# Side-chain swaps in a nanobody against a helix-turn-helix protein

The target was a helix-turn-helix protein from the Terrabacteria group, possibly a single domain of a longer chain.

Target sequence: MNWKEAKKIIASDPEVAQALKENEVEYKIIMQVLNARLEKKMTQKDLAVLANTQQANIARLESGKSNPSVNFLSKVAKGLGKKLEIRFV

Starting nanobody: DVQLQESGGGLVQAGGSLRLSCAASGSNVILIAMGWWRQAPGKEREFVARIYIFGIKKLADSVKGRFTISIDSAENTLALQMNRLKPEDTAVYYCFAQGSGDYWGQGTQVTVSS

Modelled complex:
Amino acid sequence: MNWKEAKKIIASDPEVAQALKENEVEYKIIMQVLNARLEKKMTQKDLAVLANTQQANIARLESGKSNPSVNFLSKVAKGLGKKLEIRFV
Amino acid sequence: DVQLQESGGGLVQAGGSLRLSCAASGSNVILIAMGWWRQAPGKEREFVARIYIFGIKKLADSVKGRFTISIDSAENTLALQMNRLKPEDTAVYYCFAQGSGDYWGQGTQVTVSS
């Protein structure tokens, strides 16, 4: 599921739409992690092992309301077999 | 495909509590929202509570302050804690999930006796 599709579902509720506006970058990052993990058919535990972290940290990341460090996101990206790239547009 | 399995329904006296659970199976689908709807005999199905993937929650006015929706990350299950139950809460409670499609459970009966 791409971010555009996910936004439509989330924004259907006005209270939730406000949270989306305030946290869109975080939610977009989380969606990318979820899509990549599920595309590779990995469990949260599988990703945790490959990212050299605990399952609870992956679960916390994917549940939202976390503020993951750049270092942690880099470990997660490596566990997914991907590079972390950040762009200011 | 996603399959939703409800549990925790039953018979309880007014003022009592119940905890409903919904397990989602089908590990290849992202669920953006999960929630609960209910249907009393002779009535239309009504919204009870919803939680979005990022922890944002909405509850129907009729259950605010009495019901709590949560995701149990250790069990990877949706839960509905129902406190101070009233006879008016008697219904079949359906787990609902939304992602690339809409998914419904088979329902679990909650009966609140006076």

Numbering runs sequentially along each chain, without an antibody scheme. The site was a largely hydrophobic helical surface that included target I9, I10, V16, Y27, M31 and L34, bordered by a loop carrying the acidic D13 and E15. The nanobody met it mainly through CDR1 and CDR2. All structures and outcomes here came from computer prediction, and none was confirmed by experiment.

## V to T at position 29 and I to V at position 30

In CDR1, V29 had no stable contact, while I30 lay against target M31, L34, N35 and L38. The design with both swaps scored level with the start, which remained the running best. V30 kept the same partners and T29 only grazed target L38, so a slightly smaller hydrophobic residue apparently sufficed at 30.

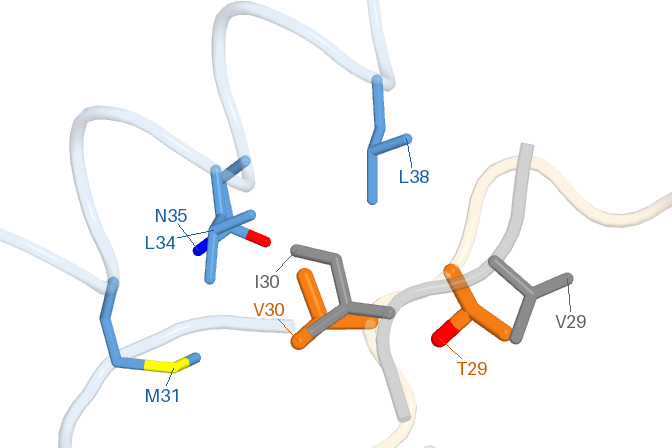
Swaps at 29 and 30 near target M31, L34, N35 and L38, with old side chains gray, new ones orange and target residues blue. Throughout, dashed lines are the polar contacts of just the one model drawn; some don't hold up in repeat predictions, and the text doesn't count them.

## I to L at position 56 and K to S at position 58

In CDR2, I56 packed against target V16, A19 and Y27, and K58 formed a salt bridge with target D13. Predicted affinity rose, and this design became the running best.

L56 kept those partners, while S58 hydrogen-bonded to target D13 and E15. Binder Y52 gained packing and a hydrogen bond with D13, and binder K64 gained a salt bridge with E15, although binder I30 lost target M31. The short serine may have let the acidic loop settle closer, but leucine's shape could also have contributed.

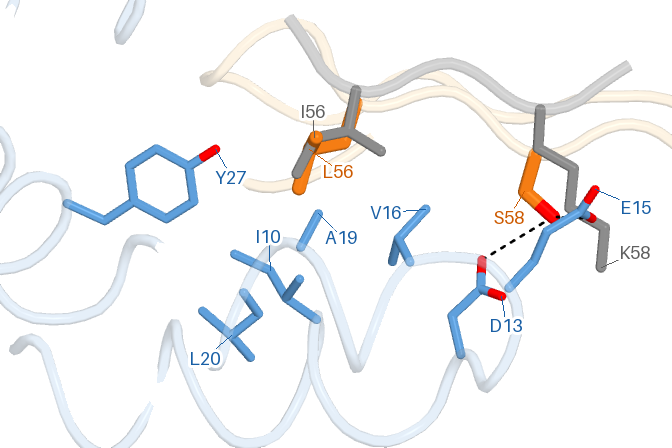
Swaps at 56 and 58 beside target D13, E15, V16, A19 and Y27.

## R to G at position 50 and L to W at position 56

Binder R50 formed a salt bridge with target D13, and L56 sat among target V16, A19 and Y27. The design ranked far lower, with no reliable binding geometry. Glycine removed a positive charge beside the acidic loop, and tryptophan may have been too bulky for leucine's place.

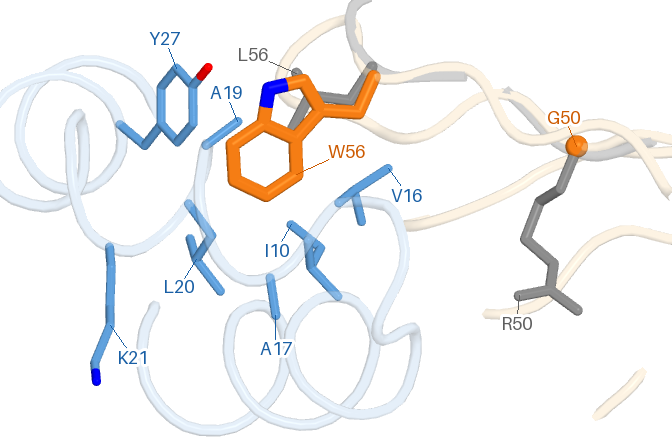
Swaps at 50 and 56, overlaid on the earlier pose near target V16, A19 and Y27.

## Y to H at position 52 and L to I at position 56

Binder Y52 covered target I10, D13 and V16 and hydrogen-bonded to D13, while L56 also touched V16. This pair was computed to be strongly unfavorable, and the nanobody could not be placed with confidence. The smaller, more polar histidine may have filled tyrosine's space poorly, though the return to isoleucine could have shared the cost.

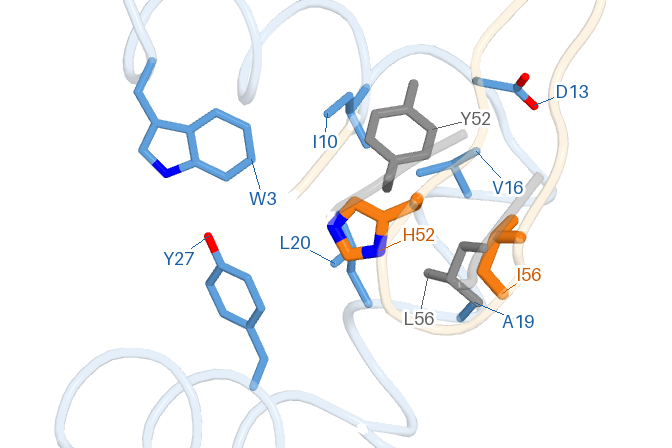
Swaps at 52 and 56 among target I10, D13, V16 and Y27.

## K to Y at position 57 and S to T at position 100

Binder K57 only brushed target V16, as S100 in CDR3 did target M1. The ranking hardly moved, and neither swap was kept. Binder S58 picked up packing with target E15, but both new residues stayed marginal, suggesting that these positions mattered little.

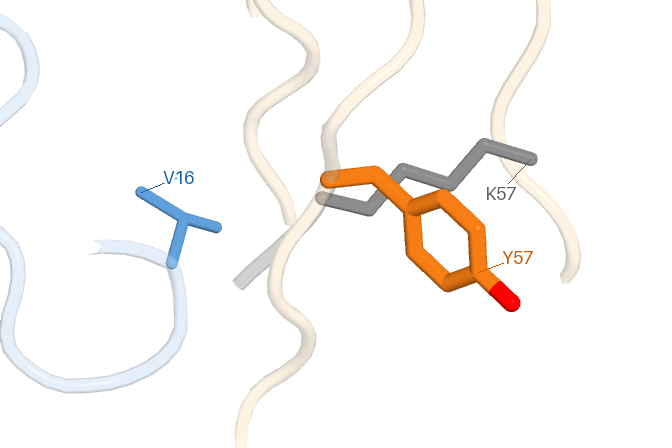
K to Y at position 57 beside target V16.

## I to Y at position 30 and F to H at position 54

Binder I30 touched target L34, N35 and L38, while F54 nestled among target W3, I10, Y27, I30 and M31. Predicted affinity fell sharply, and the placement became uncertain. Histidine put polar atoms into a hydrophobic cluster, a plausible cause, although tyrosine might also have crowded position 30.

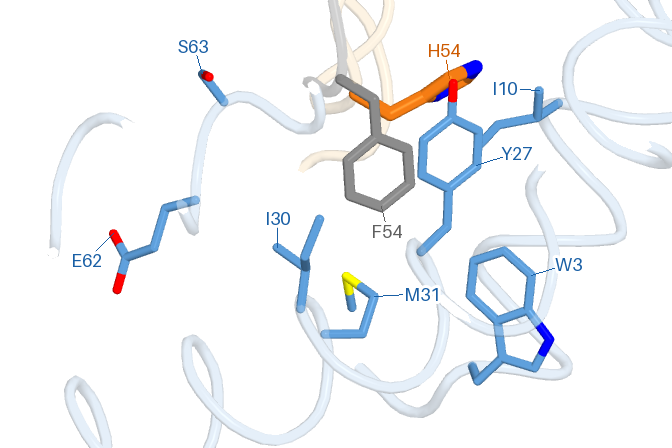
F to H at position 54, overlaid on the earlier pose among target W3, I10, Y27, I30 and M31.

## G to N at position 55 and G to S at position 99

Binder G55 lay just within reach of target S63, and G99 skimmed target M1 and I9. The design scored above the running best and replaced it. N55 packed against target K65, while S99 remained peripheral. The added contact may explain the gain, but replacing either glycine could also have steadied a loop.

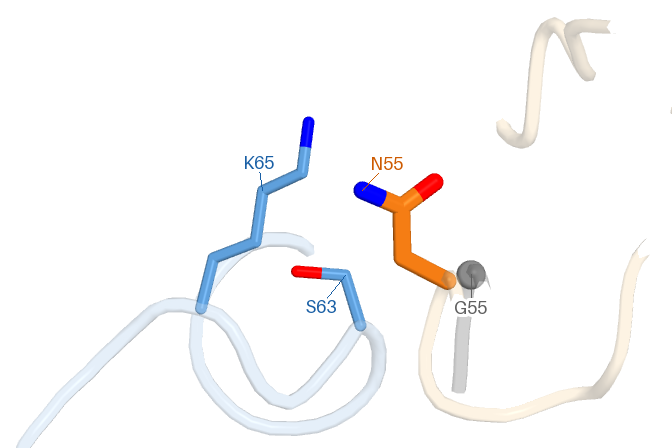
G to N at position 55 near target S63 and K65.

## Y to N at position 52 and S to R at position 58

Binder Y52 and S58 both hydrogen-bonded to target D13, with Y52 also covering I10 and V16, and S58 resting on E15. The result ranked much lower and had no dependable pose. Asparagine lacked the ring's packing surface, and arginine, despite its complementary charge, may have been too long.

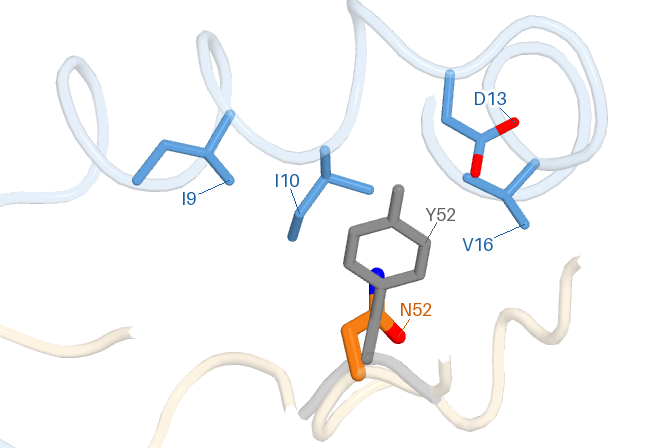
Y to N at position 52, overlaid on the earlier pose near target I10, D13 and V16.

## I to V at position 53 and S to G at position 100

Binder I53 leaned on target L34, and S100 scarcely reached target M1. Predicted affinity was essentially unchanged, so the running best stood. V53 only brushed target L34, E62 and S63, and G100 stayed marginal. Close packing at 53 therefore seemed dispensable.

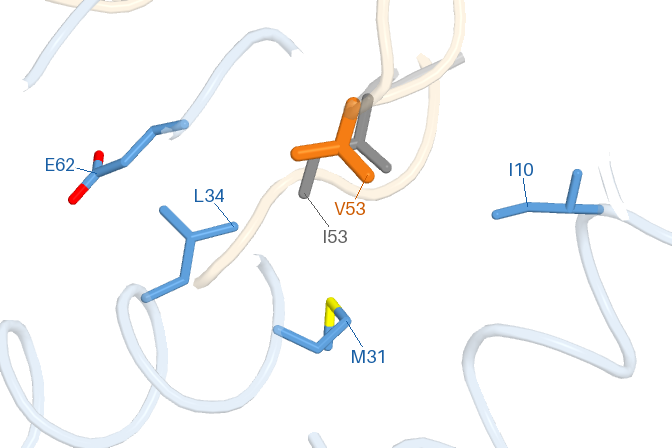
I to V at position 53 near target M31, L34 and E62.

## Y to L at position 52 and S to M at position 58

Binder Y52 spanned target I10 and V16 and, like S58, hydrogen-bonded to target D13. The design scored far below the running best. L52 retained only V16, M58 rested on D13 without a hydrogen bond, and binder K64 lost its salt bridge to target E15. Hydrophobic side chains appeared unable to replace the polar network around the acidic loop.

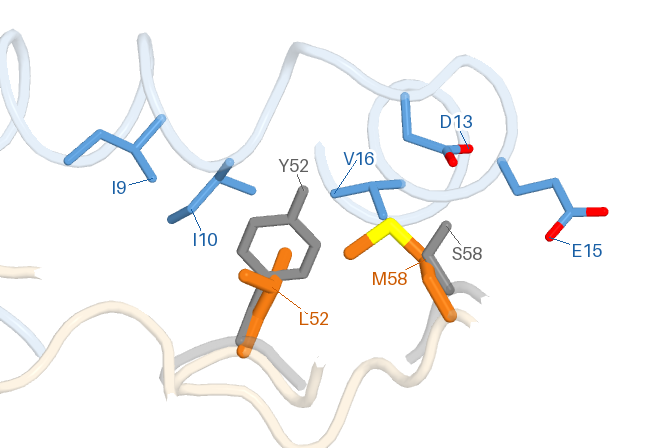
Swaps at 52 and 58 beside target I10, D13, E15 and V16.

## I to H at position 32 and F to H at position 54

Binder I32 packed against target M1, A6, I9, I10 and M31, adjoining the cluster around binder F54. The two histidines were computed to be highly unfavorable and left the pose unresolved. Burying polar rings on this hydrophobic surface was probably costly, though their separate effects were unknown.

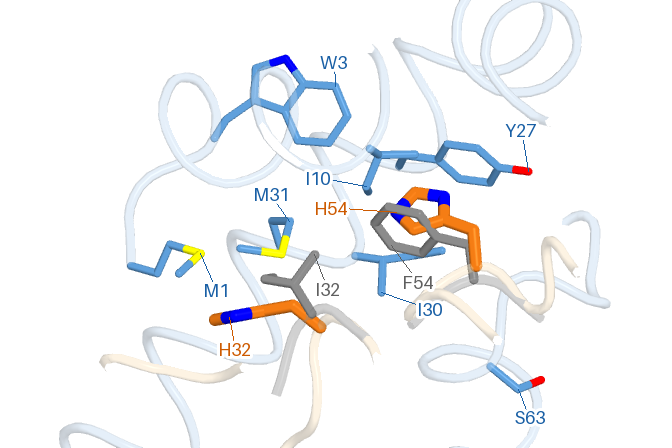
Swaps at 32 and 54, overlaid on the earlier pose near target M1, W3, I10, Y27 and M31.

## I to Q at position 32 and L to E at position 59

Binder I32 occupied the patch around target A6, I9 and I10, whereas L59 only grazed target E15. Predicted affinity fell steeply, and no trustworthy pose emerged. Glutamine brought an amide to a nonpolar patch, and glutamate may have repelled E15.

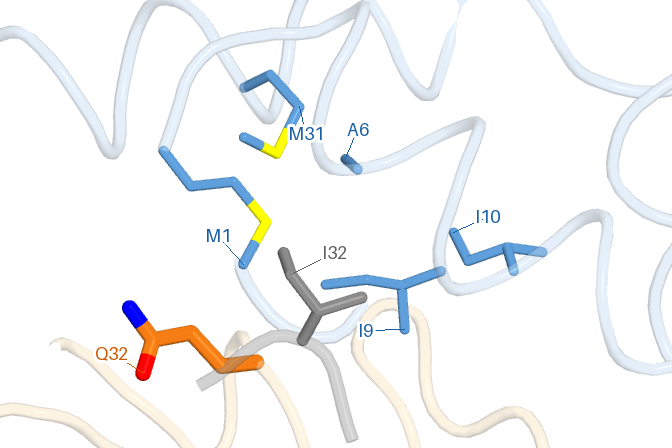
I to Q at position 32 among target M1, A6, I9, I10 and M31.

## I to M at position 32 and S to K at position 58

Binder I32 sat against target I9, I10 and their neighbors, and S58 engaged target D13 and E15. This design ranked far lower, and its pose shifted. M32 held no lasting contact, and K58 hardly reached D13. Binder Y52 lost its hydrogen bond to D13, and binder K64 its salt bridge to E15. Lysine may have disturbed the acidic loop's contacts, or flexible methionine may have fitted poorly despite being hydrophobic.

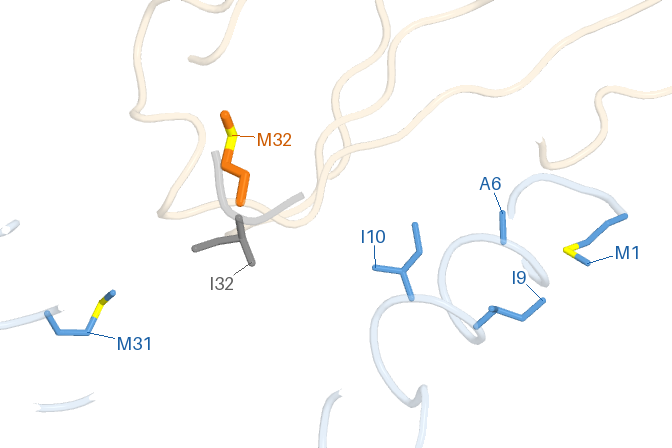
I to M at position 32 near target M1, A6, I9, I10 and M31.

## Y to W at position 52 and S to D at position 58

Binder Y52 packed over target I10 and V16, sharing target D13 as a hydrogen-bond partner with S58. The pair scored well below the running best, a large drop that left the geometry uncertain. Aspartate placed a negative charge beside target D13 and E15, making repulsion a likely cause, while tryptophan's effect could not be separated here.

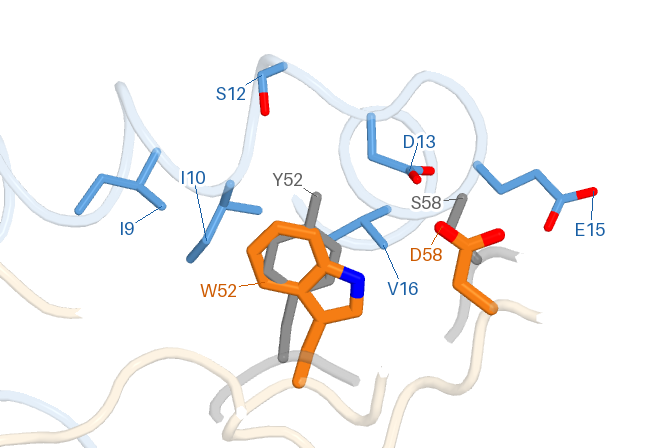
Swaps at 52 and 58 near target I10, D13, E15 and V16.

## I to V at position 32 and N to K at position 55

Binder I32 reached target M1, A6, I9, I10 and M31, and N55 touched target K65. The design ranked about equal to the running best and was not adopted. V32 kept all those partners except M31, while K55 packed against target S63 instead. Valine's branched, nonpolar shape apparently preserved the essential fit.

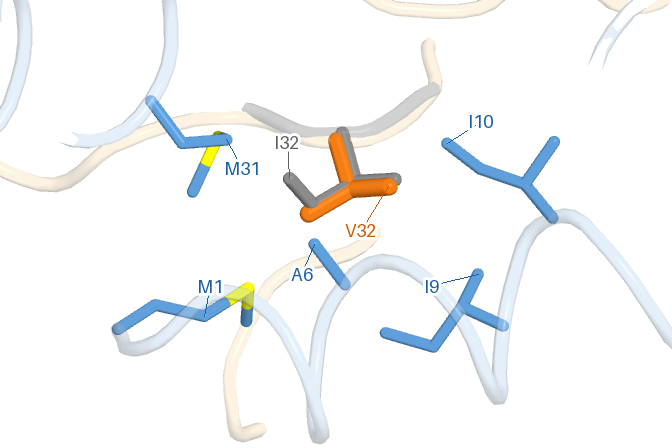
I to V at position 32 among target M1, A6, I9, I10 and M31.

## Y to W at position 52 and I to L at position 53

Binder Y52 contacted target I10, D13 and V16, and I53 touched target L34. Predicted affinity rose, making this the new running best.

W52 kept the hydrogen bond to D13 and extended its packing to target I9, which binder Q98 no longer touched. L53 stayed on L34, and binder F54 and L56 both reached target L20. The larger ring probably added coverage while still donating a hydrogen bond, although L53 may have helped. This result also pointed to aspartate as the problem in the earlier tryptophan design.

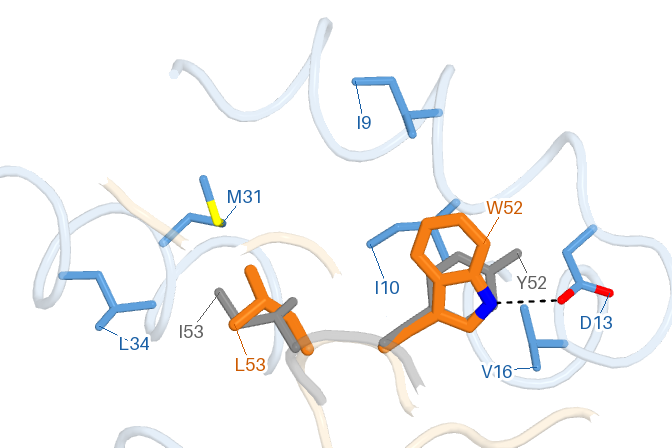
Swaps at 52 and 53 beside target I9, I10, D13, V16 and L34.

## W to Y at position 52 and L to I at position 56

Binder W52 covered target I9, I10, D13 and V16, while L56 met target V16, L20 and Y27. The double reversion was computed to be strongly unfavorable.

Y52 lost I9 but kept its hydrogen bond, and neither I56 nor binder F54 reached L20. Binder S58 moved its hydrogen bond from target D13 to E15, while binder R50 regained a salt bridge to D13 and Q98 returned to I9. Those gains evidently did not compensate. Since tyrosine had served earlier running bests, the large drop suggested that leucine's shape mattered at 56.

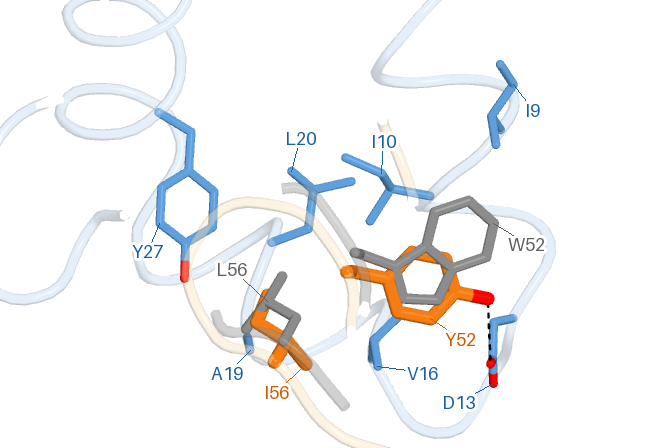
Swaps at 52 and 56 near target I9, D13, V16, L20 and Y27.

## W to R at position 52 and S to D at position 58

Binder W52 lay across target I9, I10 and V16, and both it and S58 hydrogen-bonded to target D13. The design ranked much lower, without a credible placement. Arginine probably could not reproduce the aromatic packing, and aspartate again faced an acidic loop.

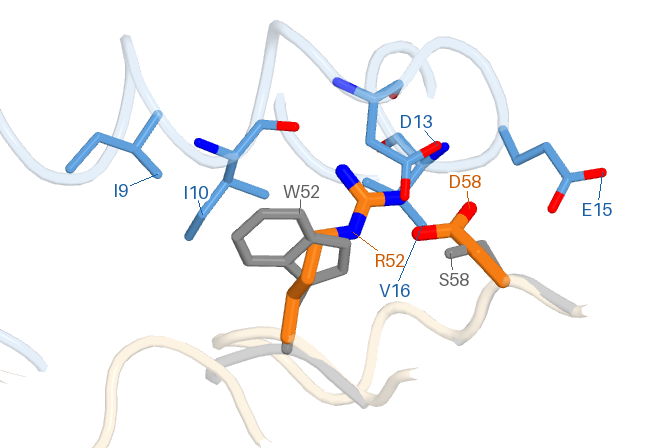
Swaps at 52 and 58, overlaid on the earlier pose near target I9, I10, D13, E15 and V16.

## R to E at position 50 and L to F at position 56

Binder R50 by now only grazed target D13, while L56 packed against target V16, L20 and Y27. Predicted affinity fell heavily, and the pose was indeterminate. Glutamate may have repelled D13, and phenylalanine may have overfilled leucine's space.

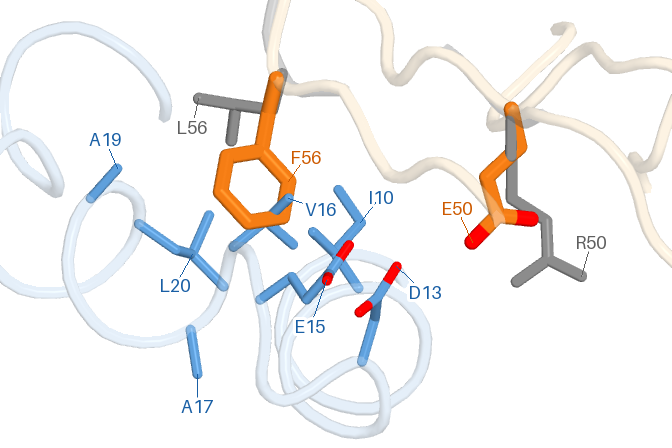
Swaps at 50 and 56, overlaid on the earlier pose near target D13, E15, V16 and L20.

## The final design and the target's preferences

The best design overall carried W52, L53, N55, L56, S58 and S99. It ranked far above the start, and its predicted interface was moderately confident.

Final sequence: DVQLQESGGGLVQAGGSLRLSCAASGSNVILIAMGWWRQAPGKEREFVARIWLFNLKSLADSVKGRFTISIDSAENTLALQMNRLKPEDTAVYYCFAQSSGDYWGQGTQVTVSS

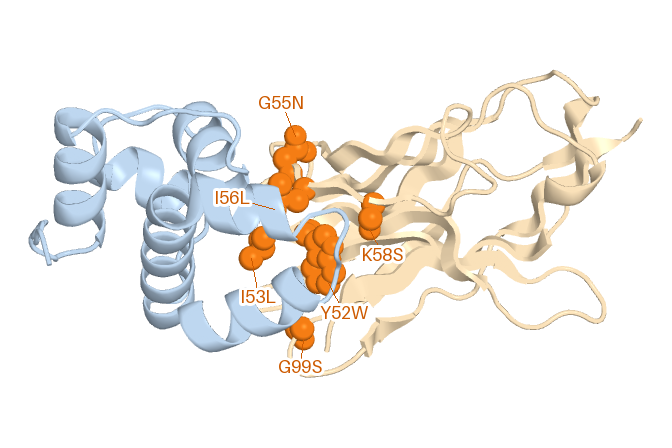
The final complex, with the target pale blue, the binder pale orange and side chains that differ from the start as orange spheres.

The predictions favored a hydrophobic center built from binder positions 32, 52, 54 and 56. Position 32 suited isoleucine or valine against target M1, A6, I9 and I10. Position 52 suited a large aromatic hydrogen-bond donor, with tryptophan in the best design covering target I9, I10 and V16 while bonding to D13. Phenylalanine at 54 filled the cluster around target W3, Y27 and M31, and leucine at 56 fitted target V16, L20 and Y27.

At the acidic edge, the predictions favored a small serine at binder 58, supported by a backbone hydrogen bond from binder L59 and a salt bridge from framework K64, both to target E15. Binder D61 remained close to E15, a possible source of repulsion. Binder N55 packed on target K65 and made a backbone hydrogen bond with target S63, while positions 29, 30, 53, 55, 57 and 100 tolerated some variation.

Because every swap was made in a pair, individual effects remained inferences. With that limit, the predictions argued against polar residues at 32 or 54, methionine at 32, smaller or nonaromatic residues at 52, aromatics or isoleucine at 56, long side chains at 58, and added negative charge near target D13 and E15.